# Substitutions in an antibody Fv against the RimM PRC barrel

The target is the PRC barrel domain of ribosome maturation factor RimM from Bacillus cytotoxicus.

Target sequence: EGEYYYHEVIGCKVVTENGEELGTITEILSPGANDVWVIKRPKGQDLLIPYIDDIVLQVNVEQKQVTIHVMEGL

Starting Fv, with heavy (HC) and light (LC) chains each numbered sequentially: VH: QVQLVQSGAEVKKPGASVKVSCKAFGYTFTNYVMHWVRQAPGQGLEWVGWIVPVVGVTRYAQKFQGRVTMTRDTSISTAYMELSRLRSDDTAVYYCARSSLYNAHDLDSWGQGTMVTVSS VL: DIQMTQSPSSVSASVGDRVTIACQASQYIDDDLNWYQQRPGKAPQLLIYKADSLQSGVPSRFSGSGSGTDFTLTINSLQPEDFATYYCQQYKVYPTTFGGGTKLEIK

Predicted structure:
């Protein structure tokens, strides 16, 4: 299933489909059915990632890596 | 071109609630973040919070936690802010403002503002 | 919360002047700072992001500098449309906070 414990996701590196590293997940905002994952970047602002299939493409807890689709408007 | 159009001015009594709307034009509403920022007459800017419309997740400044509710209707590209238990020091112009998910604090487009006056 | 202190609170200047506006953060914020311009009766507009990067469409007479706790907005060769109030914004720590503003008035 696509569910993960918070400790498995916090600390994961976030990359784009093209392999560009964006940052590290530091916080999960989870008021209900859907999450927003907060990514701290070495440079730049926090990145807000809605945890939905259109955006979060792969979660690899063993490699501590999450792959996302970059939406238009960035 | 990006445009944010807000609902009209409101006059309220202390203890009441107000709900301000912000309709988005010229971009994909669900790809961005919507913020609310207020400005008391003759004063500076104060961030109230944001909503991520695609999922409806919110974050509020602690000062407003428990009194503010931000919602949206993605079918009409509209965000809402409701503030309850109004006090006279809530009198302000309330702005909606947009940011991207990737630059979540760059408020790159603003609505025209909605004046909310709270008086006896 | 991080407090943002702007100085001066107001300044009178003439068209063609160079004006410098300061913003100081109560703690280290790297370069996580934006500047906004608010003309009378209008909503704010993003002017500078990341301390020193000009937003699209902003004239090159505007420039930003600084990092850490001390930041500066400079306007070279002031134009009539530049008479407005300017706000800094930090976004290193939630909640994002704004300075108290600097009102730039025509002399």
């Amino acid at each position: 299933e696509g569910e993960y414990y918070y400790h498995e996701v916090i600390g994961c590196k976030v990359v784009t489909e093209n392999g560009e590293e964006l940052g590290t997940i530091t916080e999960i905002l989870s008021p209900g059915a859907n999450d927003v994952w907060v990514i701290k970047r070495p440079k730049g602002q926090d990145l807000l990632i809605p945890y939905i299939d259109d955006i979060v493409l792969q979660v690899n807890v063993e490699q501590k890596q999450v792959t996302i689709h970059v939406m238009e408007g960035l | 071109q990006v445009q944010l159009v807000q609902s009209g001015a409101e006059v309220k009594k202390p203890g009441a609630s107000v709900k301000v709307s912000c309709k988005a034009f010229g971009y994909t509403f669900t790809n961005y973040v919507m913020h609310w920022v207020r400005q008391a007459p003759g004063q500076g800017l104060e961030w109230v919070g944001w909503i991520v419309p695609v999922v409806g997740v919110t974050r509020y400044a602690q000062k407003f936690q428990g009194r503010v509710t931000m919602t949206r209707d993605t079918s009409i590209s509209t965000a809402y802010m409701e503030l309850s238990r109004l006090r006279s020091d809530d009198t302000a112009v309330y702005y909606c403002a947009r940011s991207s998910l990737y630059n979540a604090h760059d408020l790159d487009s603003w609505g025209q503002g909605t004046m909310v006056t709270v008086s006896s | 919360d991080i407090q943002m202190t702007q100085s001066p609170s107001s300044v009178s200047a003439s068209v063609g002047d160079r004006v410098t506006i300061a913003c100081q953060a109560s703690q280290y914020i790297d370069d996580d700072l934006n500047w906004y311009q608010q003309r009378p009766g209008k909503a704010p507009q993003l002017l500078i992001y990341k301390a020193d990067s000009l937003q699209s469409g902003v004239p090159s007479r505007f420039s930003g500098s600084g990092s850490g706790t001390d930041f500066t907005l400079t306007i070279n060769s002031l134009q009539p449309e530049d008479f407005a109030t300017y706000y800094c914004q930090q976004y290193k720590v939630y909640p994002t906070t704004f300075g108290g503003g600097t009102k730039l008035e025509i002399k």

All structures and effects described here are computed predictions, untested by experiment.

## 1. H to L at HC position 105

After H to L at HC position 105, the binder is predicted to hold the target more tightly than the starting design does. Either residue hydrogen bonds to target Q45 through its backbone, so the contacts do not explain the gain at this CDR-H3 site. This mutant becomes the parent.

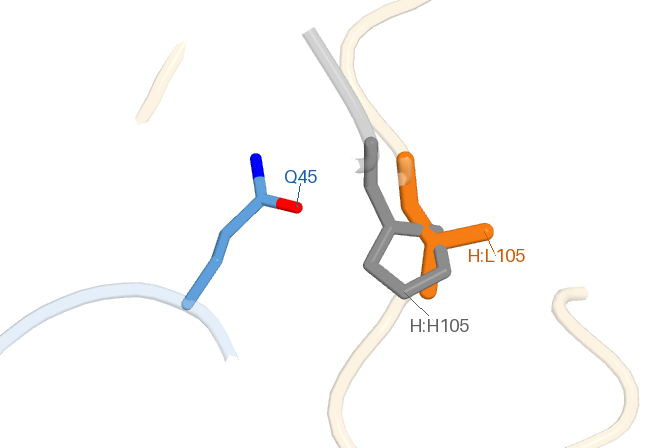
H to L at HC position 105 beside target Q45, with the old side chain gray, the new one orange and the target blue. Each close-up shows one of several predicted models, with close polar atoms joined by dashes; only those that persist from model to model count as bonds in the text.

## 2. Y to R at HC position 102, N to E at HC position 103

Computed against the parent, Y to R at HC position 102 with N to E at 103 is strongly positive for binding. HC R102 keeps the tyrosine's backbone hydrogen bond to target R41 and its packing against L47 and L74, gives up V70, and adds a salt bridge to E20. Where HC N103 only grazes target R41 and Q45, glutamate forms a salt bridge with the first and both hydrogen bonds and packs with the second.

New hydrogen bonds also link HC N31 and L101 to the target backbone at E72 and G73, respectively. Complementary charge probably drives the gain, though this mutant cannot apportion it. Both substitutions are carried forward.

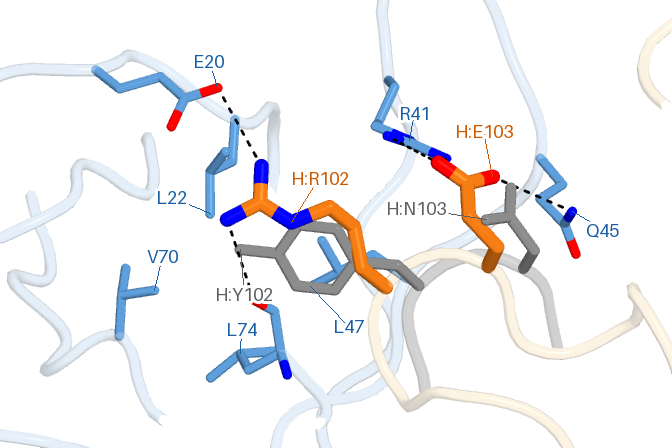
Y to R at HC position 102 and N to E at 103, with target E20, R41, Q45, L47 and L74.

## 3. Y to K at LC position 91

The predicted effect of Y to K at LC position 91 is neutral. Both side chains lie against target Q45 from CDR-L3, suggesting that lysine's methylenes can stand in for the ring. The parent stays.

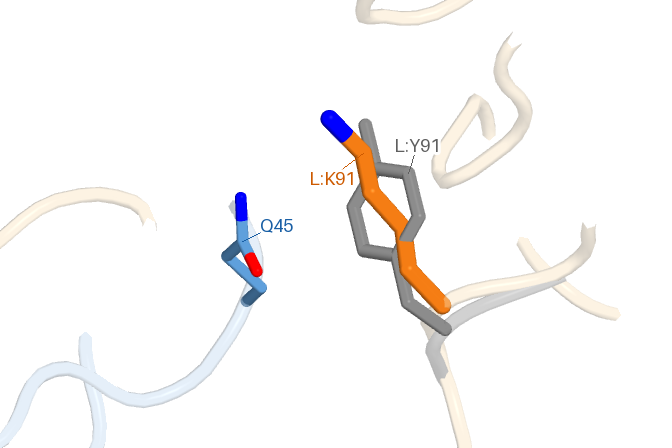
Y to K at LC position 91, with target Q45.

## 4. L to N at HC position 101, D to E at LC position 31

Modelling L to N at HC position 101 with D to E at LC position 31 suggests far poorer binding. In the parent, HC L101 pairs its backbone with those of target L48 and G73 and sets its side chain among L48, P50 and L74. LC D31, in CDR-L1, makes no lasting contact. The mutant cannot be placed reliably, so blaming a polar amide in that hydrophobic patch is only an inference. Neither substitution is kept.

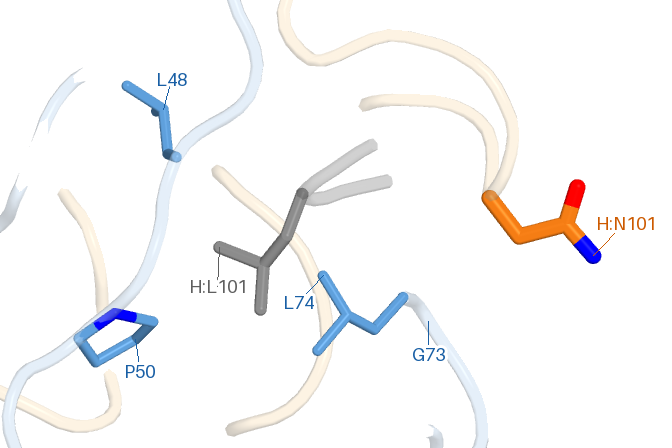
L to N at HC position 101, laid onto the parent's pose, with target L48, P50, G73 and L74.

## 5. V to A at HC position 57, L to Y at HC position 101

When it comes to V to A at HC position 57 with L to Y at 101, predicted binding gets worse. The alanine, in CDR-H2, still meets target P31 and V36, and the tyrosine retains leucine's contacts. However, HC Y32 loses its hydrogen bond to target E72, and HC V55 comes off target P50. The larger ring may displace its neighbours, or alanine may pack too thinly. Both are dropped.

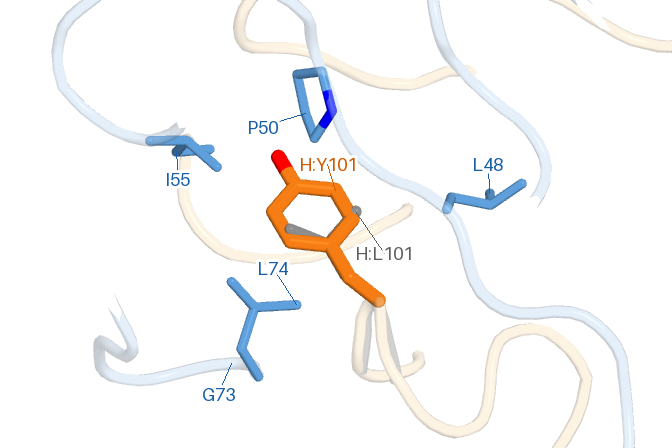
L to Y at HC position 101, with target L48, P50, I55, G73 and L74.

## 6. S to F at HC position 100

After S to F at HC position 100, the binder is expected to grip more loosely than the parent. Either residue rests on target G73, but HC E103 now loses its hydrogen bond and packing with target Q45, while HC R102 settles against target R41. The added bulk seems to shift CDR-H3, and serine stays.

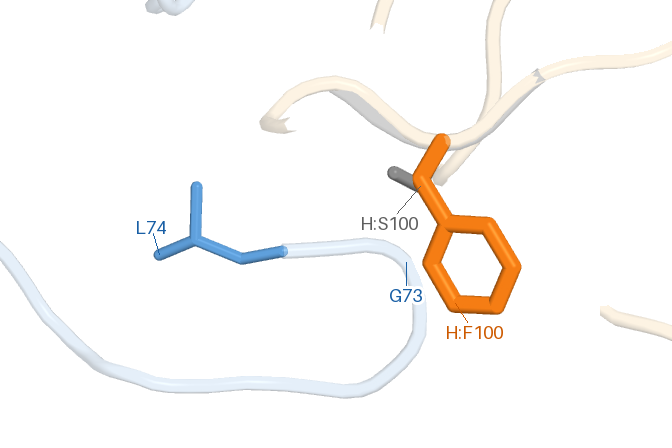
S to F at HC position 100, with target G73 and L74.

## 7. E to Q at HC position 103

Relative to the parent, E to Q at HC position 103 computes as negative for binding. Glutamine preserves the hydrogen bond to target Q45 but loses the packing there and the salt bridge to R41. Since the two side chains are nearly the same shape, charge is the likely difference. Glutamate is retained.

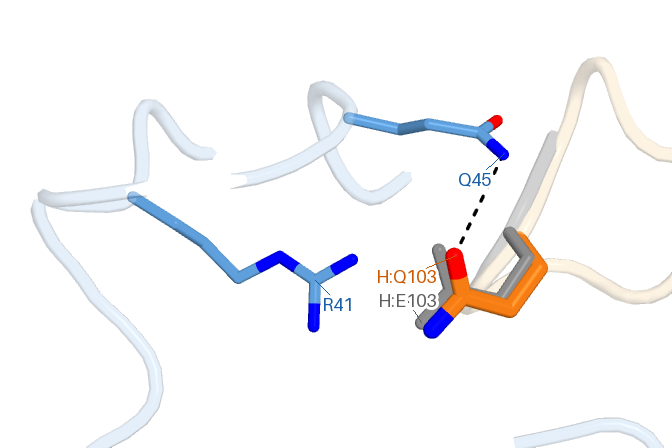
E to Q at HC position 103, with target R41 and Q45.

## 8. V to I at HC position 57, A to V at HC position 104

The modelled effect of V to I at HC position 57 with A to V at 104 is neutral. Isoleucine trades target P31 for L29 and S30 while keeping V36. HC V104 retains alanine's backbone hydrogen bond to target Q45 and contact with L48, and adds L47. The extra packing brings no evident net benefit, and the parent stands.

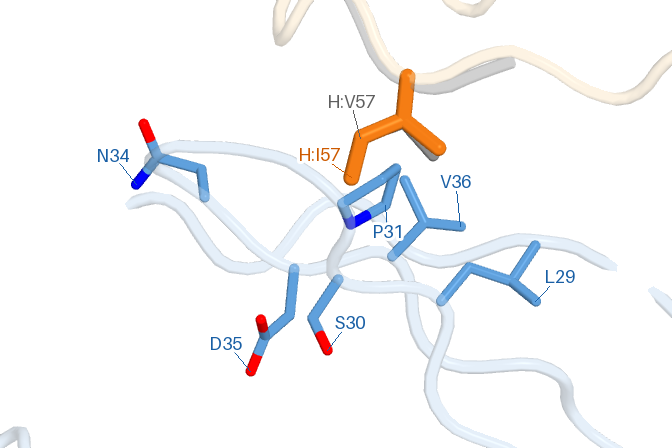
V to I at HC position 57, with target L29, S30, P31 and V36.

## 9. Y to F at HC position 27, E to R at HC position 103

Modelling Y to F at HC position 27 with E to R at 103 points to much poorer binding. Either ring in CDR-H1 only brushes target E72. HC R103 loses the salt bridge to target R41 and the hydrogen bond to Q45, which it now scarcely reaches. Placing a positive charge near target R41 is the likelier cause, although it is not isolated here. The mutant is set aside.

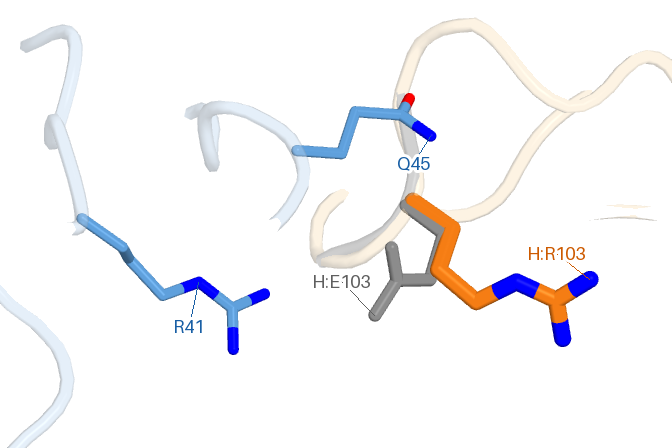
E to R at HC position 103, with target R41 and Q45.

## 10. W to Y at HC position 50, L to S at HC position 101

With W to Y at HC position 50 and L to S at 101, predicted binding gets far worse. The parent's CDR-H2 tryptophan covers target L29 and L48, sharing the latter with HC L101. No dependable pose emerges for the mutant. Both substitutions remove hydrophobic surface, so either could be responsible, and neither is kept.

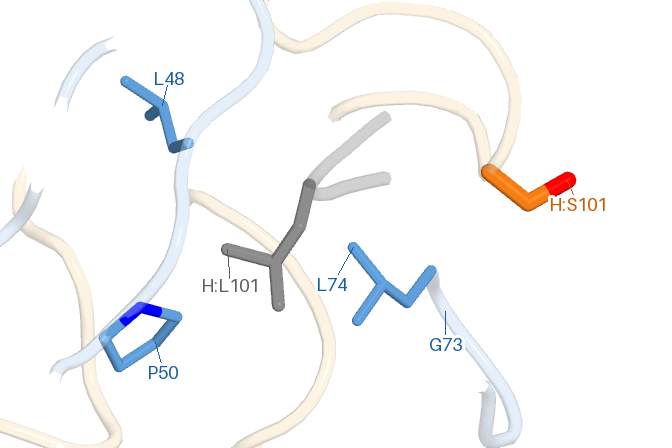
L to S at HC position 101, laid onto the parent's pose, with target L48, P50, G73 and L74.

## 11. T to S at LC position 96

After T to S at LC position 96, the binder is predicted to hold on about as tightly as the parent. Neither residue at this CDR-L3 site engages the target consistently. LC K92 moves near the like charge of target K40, at no apparent cost. The parent is unchanged.

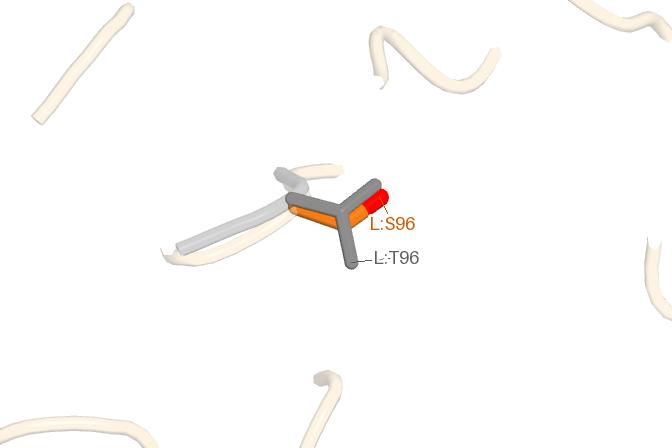
T to S at LC position 96, with no target residue near enough to draw.

## 12. L to H at HC position 101

Computed against the parent, L to H at HC position 101 is strongly negative for binding. Leucine's seat on target L48, P50 and L74 gives way to an uncertain pose, this time from a single substitution. Together with the asparagine and serine mutants, this suggests that the patch tolerates polar side chains poorly. Tyrosine, which preserves the pose, presumably offers enough nonpolar surface to sit there. Leucine stays.

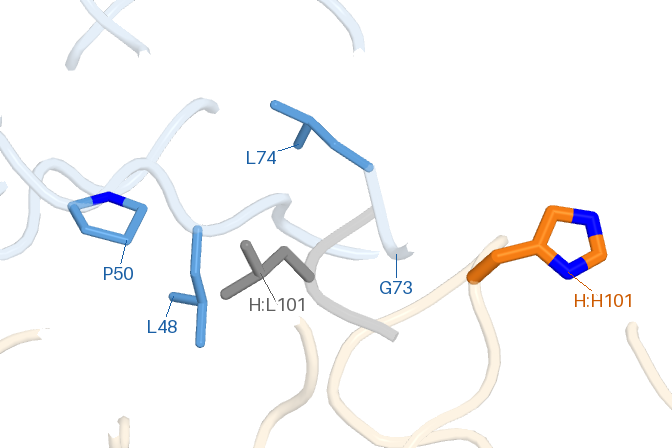
L to H at HC position 101, laid onto the parent's pose, with target L48, P50, G73 and L74.

## 13. R to L at HC position 102

The predicted effect of R to L at HC position 102 is detrimental. Leucine keeps the backbone hydrogen bond to target R41 and packs against R41 as well as L47 and L74, but cannot pair with E20. HC E103 also stops packing against target Q45. Nonpolar contact apparently does not replace the salt bridge, so arginine remains.

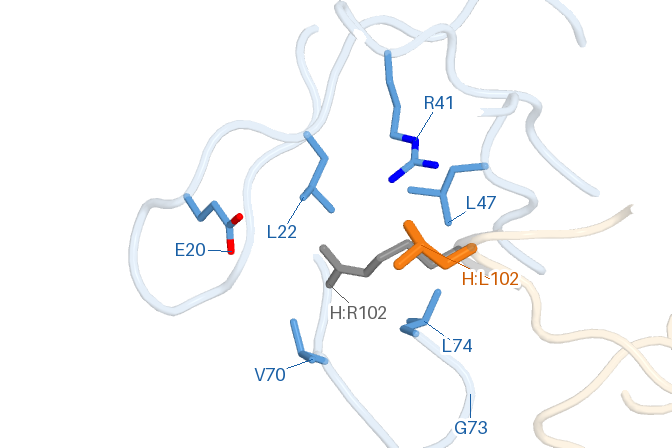
R to L at HC position 102, with target E20, R41, L47 and L74.

## 14. E to N at HC position 103

Modelling E to N at HC position 103 suggests poorer binding. The restored asparagine still lies against target Q45 but no longer hydrogen bonds to it, and offers target R41 a hydrogen bond in place of a salt bridge. LC K92 again approaches target K40. This reversion indicates that glutamate contributes in its own right to the second mutant's gain, and the parent keeps it.

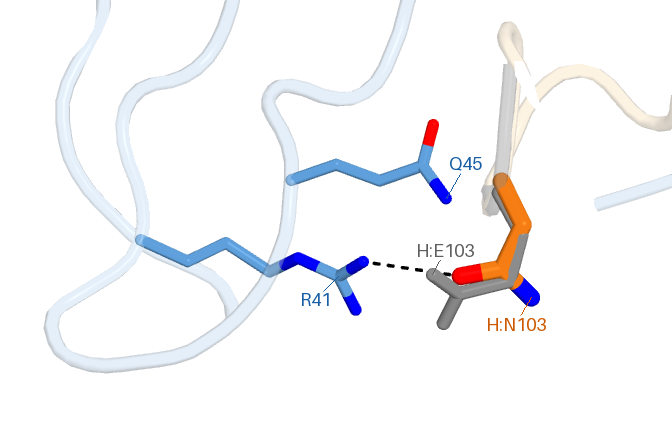
E to N at HC position 103, with target R41 and Q45.

## 15. E to L at HC position 103, Y to K at LC position 91

As for E to L at HC position 103 with Y to K at LC position 91, predicted binding gets worse. Leucine packs against target Q45 but forfeits both of glutamate's polar interactions, and the lysine hardly reaches Q45. LC D32 gains contact with target G44 and a hydrogen bond to the Q45 backbone, evidently too little to compensate. Because the lysine alone is neutral, losing glutamate is the probable cause. Both substitutions are discarded.

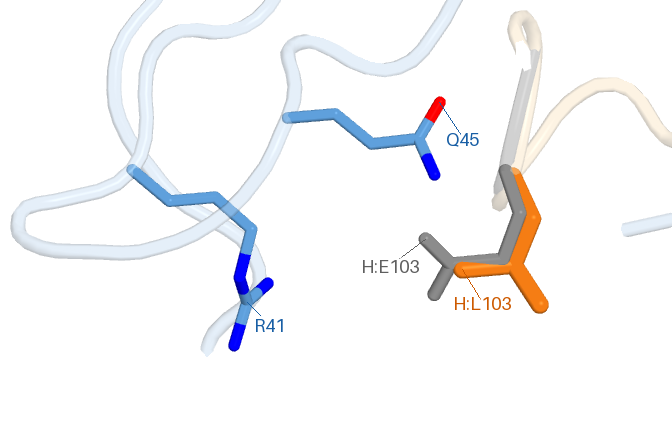
E to L at HC position 103, with target R41 and Q45.

## 16. A to P at HC position 104

After A to P at HC position 104, the binder is predicted to hold the target more tightly than the parent does. Proline has no amide hydrogen and gives up alanine's backbone hydrogen bond to target Q45, yet extends its packing from L48 alone to Q45, D46, L47 and L48. HC E103 loses its packing against target Q45. The broader fit, perhaps helped by a stiffer loop, appears to outweigh these losses, and proline is carried forward.

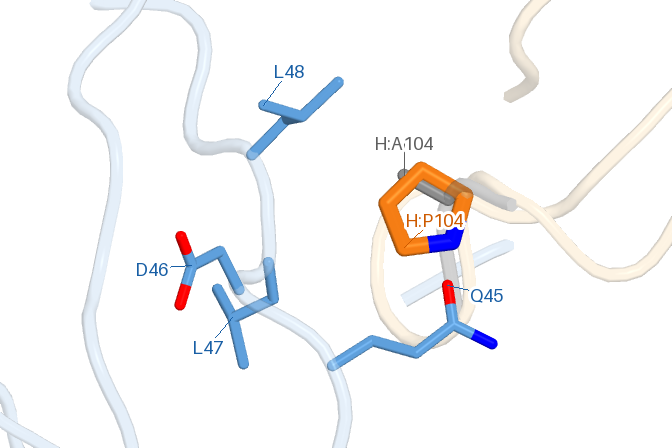
A to P at HC position 104, with target Q45, D46, L47 and L48.

## What this target wants from a binder

The best design is mutant 16, carrying HC R102, E103, P104 and L105. It has a confidently modelled interface and is predicted to bind far better than the starting Fv.

Final sequence: VH: QVQLVQSGAEVKKPGASVKVSCKAFGYTFTNYVMHWVRQAPGQGLEWVGWIVPVVGVTRYAQKFQGRVTMTRDTSISTAYMELSRLRSDDTAVYYCARSSLREPLDLDSWGQGTMVTVSS VL: DIQMTQSPSSVSASVGDRVTIACQASQYIDDDLNWYQQRPGKAPQLLIYKADSLQSGVPSRFSGSGSGTDFTLTINSLQPEDFATYYCQQYKVYPTTFGGGTKLEIK

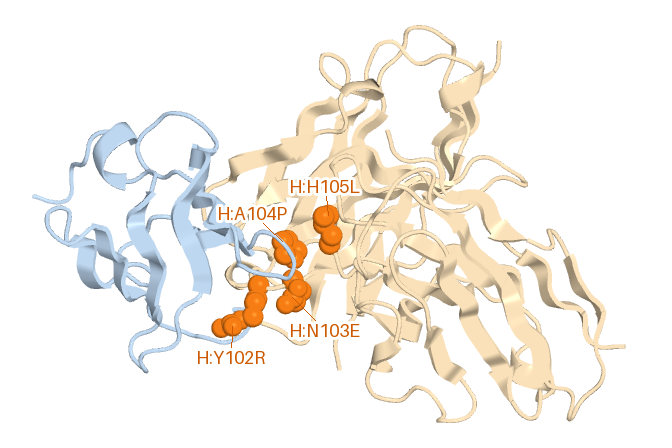
The whole final complex, with the target pale blue, the binder pale orange and the substituted side chains as orange spheres.

The predictions favor a CDR-H3 with a hydrophobic anchor beside a matched pair of charges. Leucine at HC 101 sits on target L48, P50 and L74, arginine at HC 102 pairs with target E20, and glutamate at HC 103 engages target R41 and Q45. Proline at HC 104 lies along target Q45 to L48, and leucine is preferred to histidine at HC 105 for reasons the contacts leave open. Around this core, HC W50 and the CDR-H2 valines cover target L29, V36, L48 and P50, while HC T28, N31 and Y32 hydrogen bond to target E72.

The models argue against polar residues at HC 101, neutral or positive ones at HC 103, loss of the charge at HC 102 and a bulky ring at HC 100. The substitutions tried alone at LC 91 and 96 are tolerated but bring no predicted gain.